The target was a DUF402 domain-containing protein from Bacillota: MNVDYIDFKTVSLTSKLDTSIGAELQLTQTGKVSVKLPEEWSGFAFLYLNIVIHDPEDKYFVFDITTETVIKLPDDVKEFSEEAMNAGMEIAQDKTFEAIRGISVAMGINELDLSGK

The starting binder was this nanobody: EVQLVESGGGLVQAGGSLRLSCAASGFSFFASSMDWYRQAPGKQRVVVASIDFFGSTDYSNSVKGRFTISRDNAKNTVYLQMNSLKPEDTAVYYCAAEAPDPDTGETVRYWGQGTQVTVSS

Here is the predicted structure of the unmutated complex.
Amino acid sequence: MNVDYIDFKTVSLTSKLDTSIGAELQLTQTGKVSVKLPEEWSGFAFLYLNIVIHDPEDKYFVFDITTETVIKLPDDVKEFSEEAMNAGMEIAQDKTFEAIRGISVAMGINELDLSGK
Amino acid sequence: EVQLVESGGGLVQAGGSLRLSCAASGFSFFASSMDWYRQAPGKQRVVVASIDFFGSTDYSNSVKGRFTISRDNAKNTVYLQMNSLKPEDTAVYYCAAEAPDPDTGETVRYWGQGTQVTVSS
């Protein structure tokens, strides 16, 4: 299914870095997805990705981001579906990974690149 | 309709292995977080393994190093490989999913019916 990308925003961002660490830091990432549909079907869907990147004990680094991706389904599609969700998720992941990469660079740390996951 | 169907349970000798499967339908598996829970007789249902949509995993201390959770997004299936089984692993094992409701978009937790695992000494 082809869906149109409409908009993308970082809606929440929290980060902590303890610069006292003197060695390389091993990081893990977790993620959750939710979607919001308007009460009346309009062809629009709002996909929310929450991604947390952190050291396992949360001692030195935590990066917690939530993004909103807006998609539009084709005009002949009258309801949301698993297929639409999967197509929207590909867009939402790509946009979110790009945002994380850019934010990490702006924070002055090694680039966080999840695209090769 | 959302369905989670567990299989692969049974009777096994201590030290043996089993592989549980959970086939999912009716929601976006790609967007889901999946868990295995177990409930031993007379005890509360507890999580033993979790896997998010990235494939990042987490385990309870009681199974860490012995159990491995994995997912196959092409088959909409989550697995639990259980090695070095002990009598205390005897329980009903439940598959659970956290995913957007296909009708409303709200995040909902879904449960399977469970599969019995019995480990004899």

The site had two parts: a strand running from target Gln29 to Val35, and a helical surface carrying Met85, Asn86, Met89 and Phe97. The binder's CDR1 lay mostly against the helical side, while CDR2 and CDR3 met the strand. Numbering is sequential along each chain. All the structures and outcomes here were computed, with each effect judged from a predicted interface and nothing measured.

We began with Phe54Gly in CDR2. The phenylalanine had packed against target Gln29 through Gly31, Ile51, Phe97, Leu114 and Lys117. With glycine swapped in, the nanobody ended up a weaker predicted binder. It could not be placed reliably, probably because glycine left that largely hydrophobic patch uncovered.

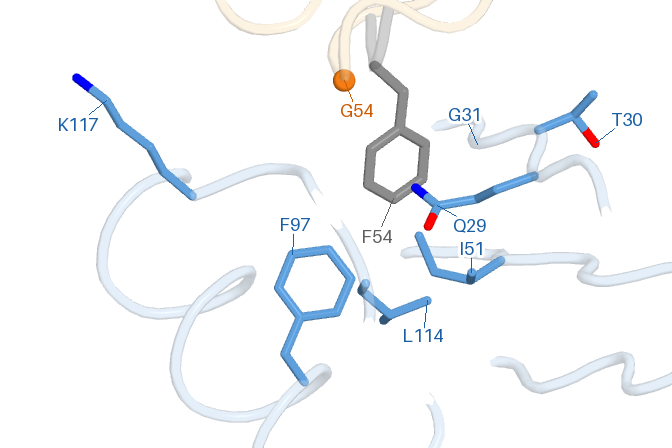
Phe54Gly, with the old residue in gray, the new in orange, and target residues including Ile51 and Phe97 in blue. The close-ups each come from a single predicted structure, whose polar contacts are dashed; the discussion ignores those that don't recur across predictions.

Next came Ser56Arg, at a serine that hydrogen-bonded to the backbone of target Gln29. On evaluation, this variant was predicted to bind more weakly than the start. Its pose was uncertain, but a long, charged arginine may have fitted poorly so near the strand.

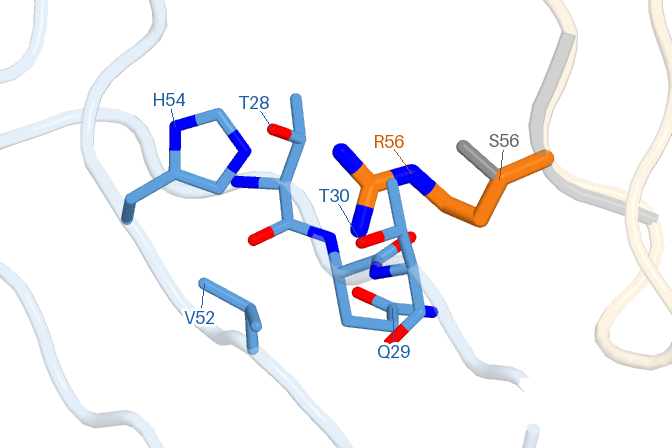
Ser56Arg laid onto the earlier pose, near target Thr28, Gln29 and Thr30.

Phe53Gln replaced a ring that rested on target Gly31, Lys32, Val33, Leu49 and Met89. The mutation weakened modelled binding. No dependable pose emerged, and a polar amide was presumably a poor substitute for a ring bridging strand and helix.

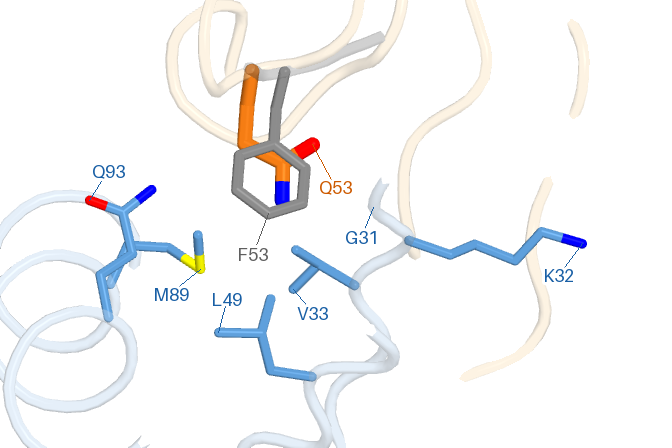
Phe53Gln among target Val33, Leu49 and Met89.

In CDR1, Phe27Met changed a residue that only grazed target Glu82. Had it gone ahead, the start would have remained the better predicted binder. The variant had no clear placement, and so faint a contact did not explain the loss.

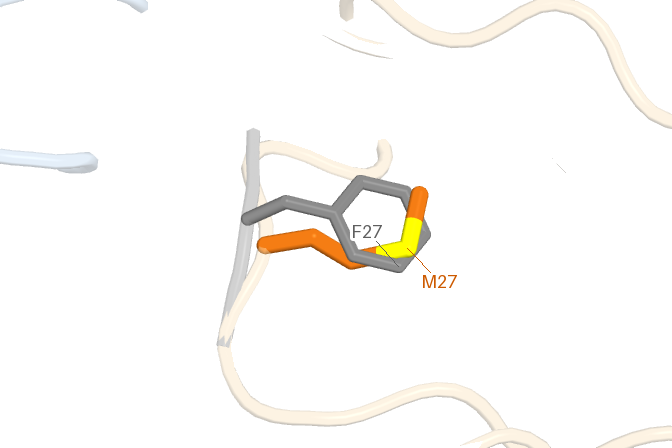
Phe27Met, with no target residue close enough to draw.

Still working from the start, we came to Phe30Lys, where the ring had leaned on target Met89. Predicted affinity went up. The lysine packed against target Asn86 and formed a salt bridge with Glu90, suggesting that this polar stretch of helix suited a flexible, positive side chain. This became the best design so far.

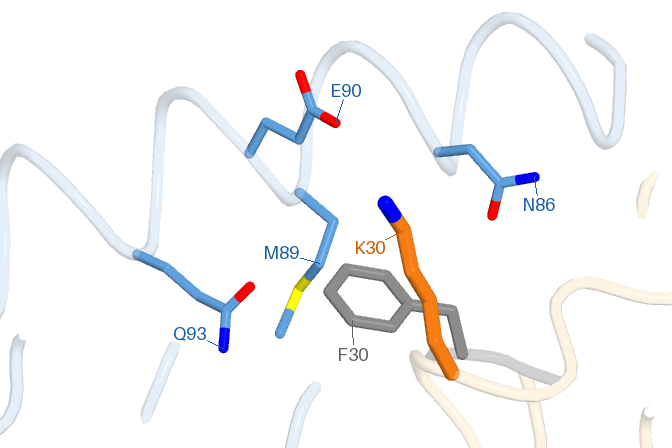
Phe30Lys beside target Asn86, Met89 and Glu90.

On that background, Ser28Asn altered a serine that touched target Met85 and hydrogen-bonded to Asn86. The swap left a far weaker binder in the prediction. There was no trustworthy pose to inspect, though the larger amide may have lacked room where the hydroxyl had fitted.

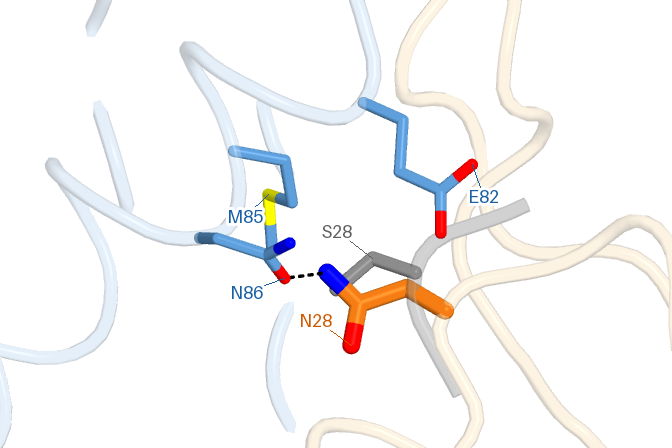
Ser28Asn beside target Glu82, Met85 and Asn86.

The next round combined Gly26Ser, Ser28Ile and Asp101Ser. Binder Gly26 had brushed target Glu82, binder Ser28 had its hydrogen bond to target Asn86, and binder Asp101 had no lasting partner. This variant was computed to bind far more weakly than the best design so far. It had no settled pose. Losing the serine hydroxyl was a plausible cause, but no mutation could be singled out.

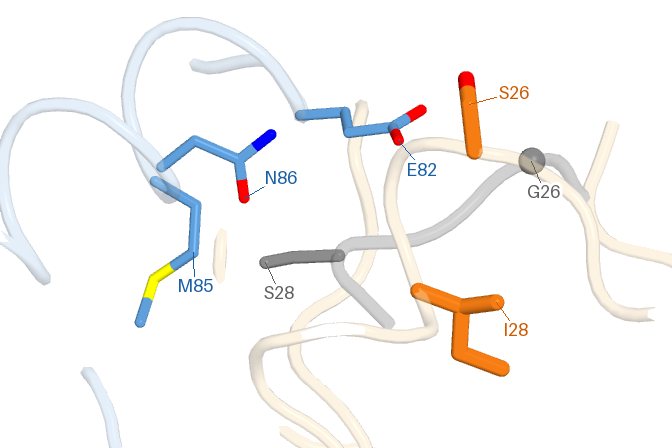
Ser28Ile and Gly26Ser laid onto the earlier pose, near target Glu82, Met85 and Asn86.

Ser28His, Asp52Asn and Phe53Asp also came together. Besides that same serine, they replaced an aspartate that touched target Thr30 and hydrogen-bonded to the Gly31 backbone, and the ring lying on target Val33 and Met89. The set greatly weakened predicted binding. The complex could not be modelled with confidence. A charge against hydrophobic residues could have been costly, as could bulk at binder position 28.

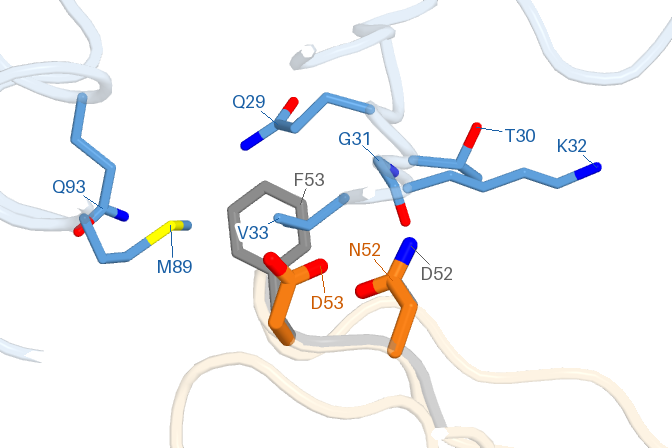
Phe53Asp and Asp52Asn laid onto the earlier pose, near target Thr30, Gly31, Val33 and Met89.

Asp52His then changed just the aspartate facing target Thr30 and Gly31. If it went ahead, the prediction said, the best design so far would be outperformed by a wide margin. Histidine kept the Thr30 contact and hydrogen-bonded to the backbone of target Gln29, a bond that binder Ser56 gave up. Binder Ser33 now bonded to the target Gly31 backbone, and binder Pro100 reached target Val33. The gain probably reflected this wider resettling along the strand, and His52 was carried forward with Lys30.

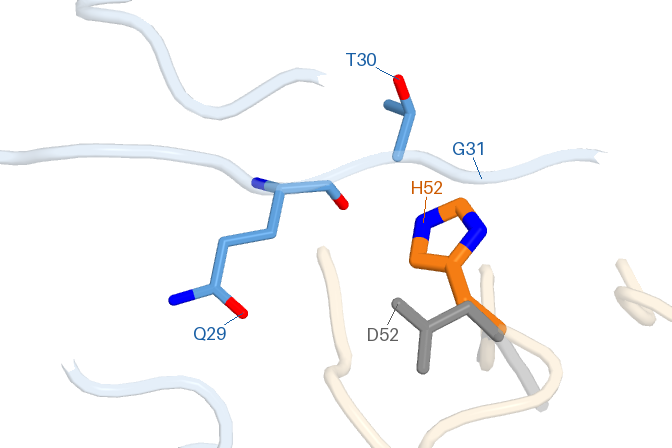
Asp52His near target Gln29, Thr30 and Gly31, with the old binder laid onto the new pose.

In CDR3, Pro100Ile replaced a proline lying against target Val33, Ser34, Val35 and Met85. Predicted affinity fell sharply. Isoleucine kept the strand contacts but lost Met85, and binder Ala31, Ser33 and Ser56 also shed contacts with the strand. Proline's rigidity may have helped seat this particular design.

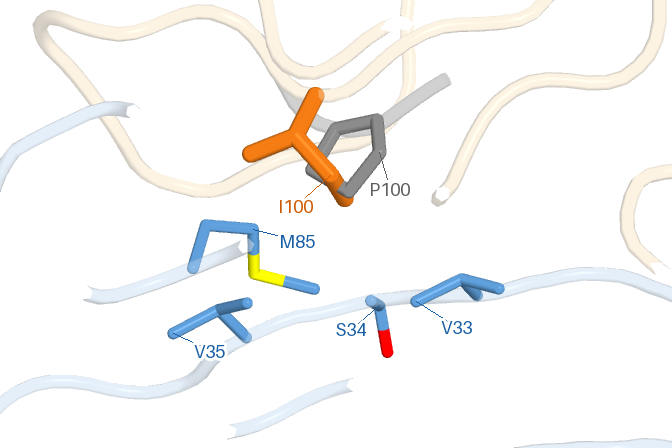
Pro100Ile against target Val33, Ser34, Val35 and Met85.

Phe54Leu revisited the ring that now covered target Gln29, Thr30, Ile51, Phe97 and Leu114. With leucine in its place, the binder was expected to be much weaker. Leucine still reached target Gln29, Ile51 and Phe97 but missed Thr30 and Leu114. Although binder Ser56 regained its hydrogen bond, the smaller side chain apparently covered too little in this setting.

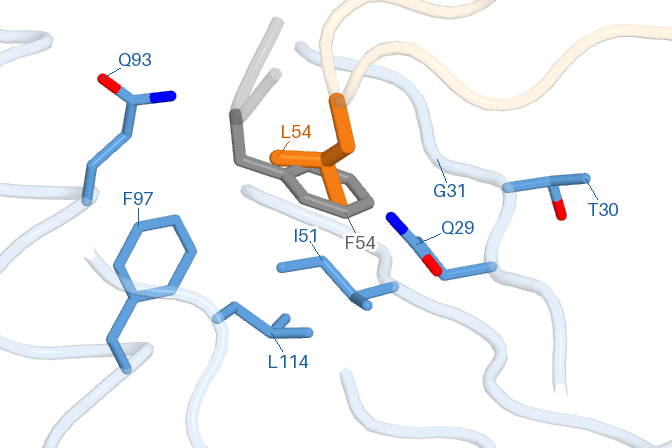
Phe54Leu among target Ile51, Phe97 and Leu114.

Asp103Glu lengthened a CDR3 residue that had no consistent contact with the target. When evaluated, it was predicted to bind about as strongly as the best design so far. Glutamate kept the charge and found no partner either, which probably explained the tie. It was not kept.

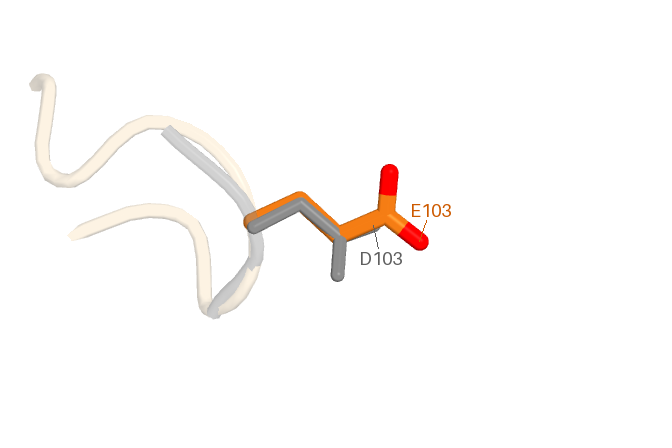
Asp103Glu, with no target residue near enough to show.

Asp58Glu made the same exchange at a residue resting on target Thr28. It left computed binding essentially unchanged. Glutamate only skimmed target Thr28, Gln29 and Thr30, suggesting a peripheral position that accepted either acid. The aspartate stayed.

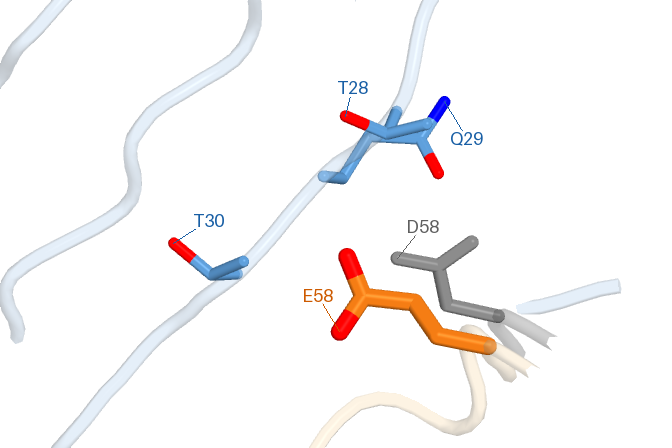
Asp58Glu beside target Thr28, Gln29 and Thr30.

Another round joined Phe54Leu, Asp58Tyr and Gly105Leu. These changed the ring on target Ile51 and Phe97, the acid on target Thr28, and a glycine whose backbone hydrogen-bonded to that of target Val35. Had they gone ahead, the best design so far would have been much the better predicted binder. No reliable pose was found. Phe54Leu had been costly alone, so the other mutations' share remained unknown.

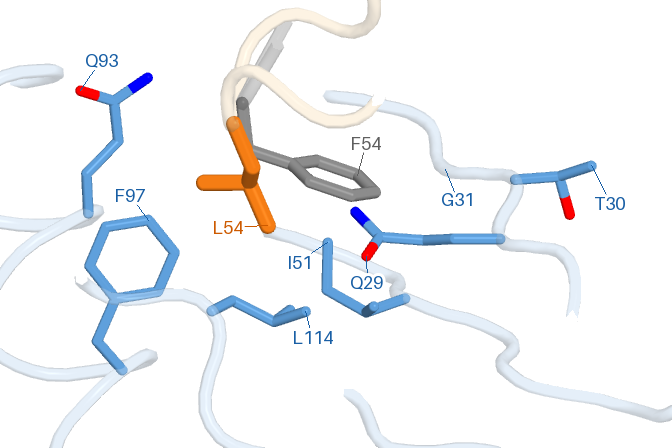
Phe54Leu from this combination, near target Ile51, Phe97 and Leu114.

Phe54Asn put a small amide where the ring had met that same hydrophobic patch. Predicted affinity dropped steeply. Asparagine hydrogen-bonded to target Gln29 but gave up the packing on Ile51, Phe97 and Leu114, and the polar contact seemingly could not compensate.

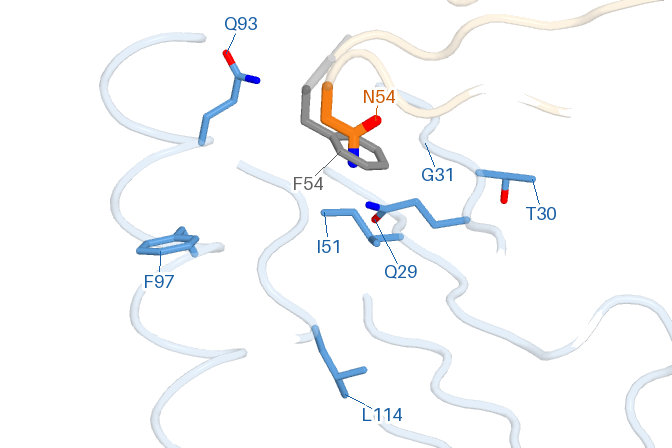
Phe54Asn near target Gln29, Ile51 and Phe97.

Ser33Asp replaced the binder serine that hydrogen-bonded to the backbone of target Gly31. Swapping it in gave a weaker modelled binder. Aspartate scarcely reached Gly31, and despite some new packing elsewhere, binder Gly105 and Thr107 lost their hydrogen bonds to the target backbone at Val35 and Val33. A carboxylate cannot donate a hydrogen bond as serine does, which may have loosened the fit.

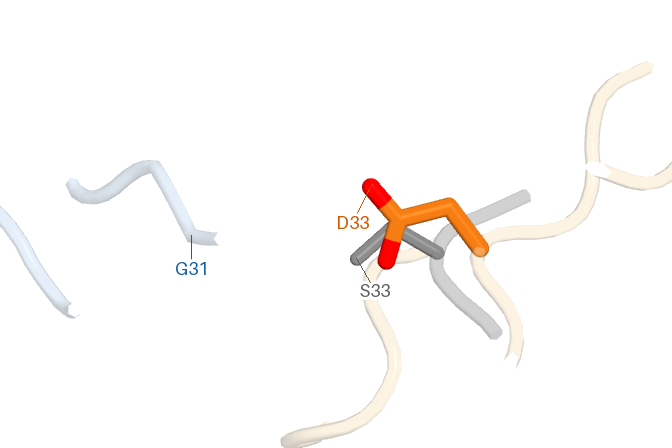
Ser33Asp beside target Gly31.

Then came His52Asp, Phe54Leu and Pro100Ile together. The histidine had bonded to target Gln29, the ring had covered the target patch around Phe97, and the proline had lain on target Val33 through Val35 and Met85. On evaluation, this binder was predicted to bind more strongly than the best design so far, and all three mutations were kept.

The restored aspartate bonded to the target Gly31 backbone again, and binder Ser56 to that of target Gln29. Leucine now reached target Thr30 and Gly31, and isoleucine reached target Met85, contacts they had lacked as single mutations. Binder Lys30 traded its salt bridge for a hydrogen bond to the target Asn86 backbone. Phe54Leu and Pro100Ile had each done badly alongside His52, so the aspartate may have seated the loops in a way that suited them, though no variant separated that from an effect of pairing them.

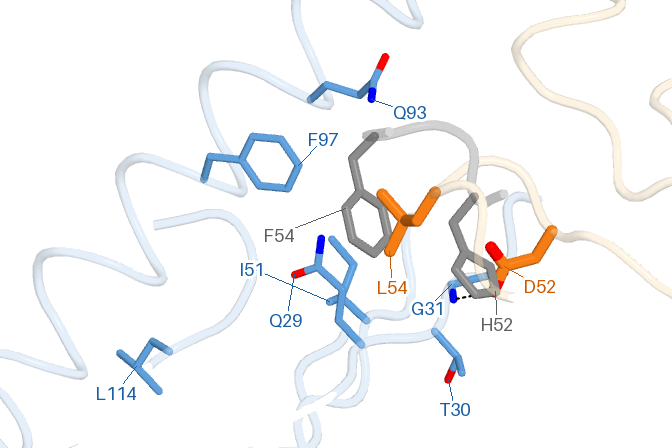
Phe54Leu and His52Asp near target Gln29, Thr30, Gly31, Ile51 and Phe97.

That design was the best overall, with predicted binding far stronger than the start, from which it differed by Phe30Lys, Phe54Leu and Pro100Ile: EVQLVESGGGLVQAGGSLRLSCAASGFSFKASSMDWYRQAPGKQRVVVASIDFLGSTDYSNSVKGRFTISRDNAKNTVYLQMNSLKPEDTAVYYCAAEAIDPDTGETVRYWGQGTQVTVSS

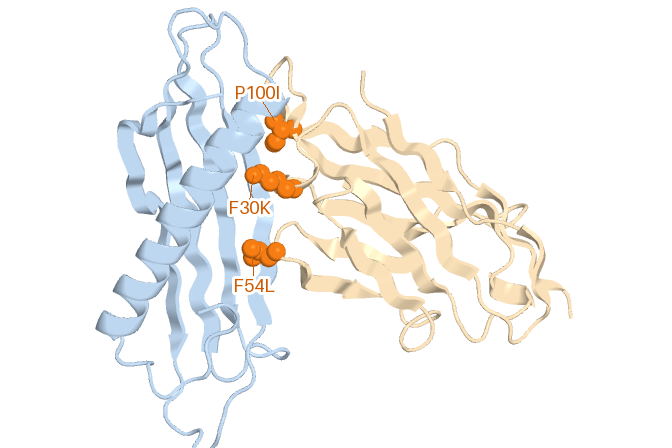
The final complex, with the target pale blue, the binder pale orange, and side chains that differ from the start as orange spheres.

So what did this target want from a binder? The predictions favored a hydrophobic center, with binder Phe53 over target Val33, Leu49 and Met89, and a large nonpolar residue at binder position 54 over target Ile51 and Phe97. Against the helical side, they favored a small serine at binder position 28 and a lysine at 30, both near target Asn86. Along the strand, they favored hydrogen bonds to the target backbone from binder positions 52 and either 56 or 33, with nonpolar packing from position 100.

They disfavored polar replacements at binder positions 53 and 54, glycine at 54, larger residues at 28, methionine at 27, arginine at 56 and aspartate at 33. And they favored choosing positions 52, 54 and 100 as a set: histidine did well with phenylalanine and proline, while aspartate with leucine and isoleucine did best.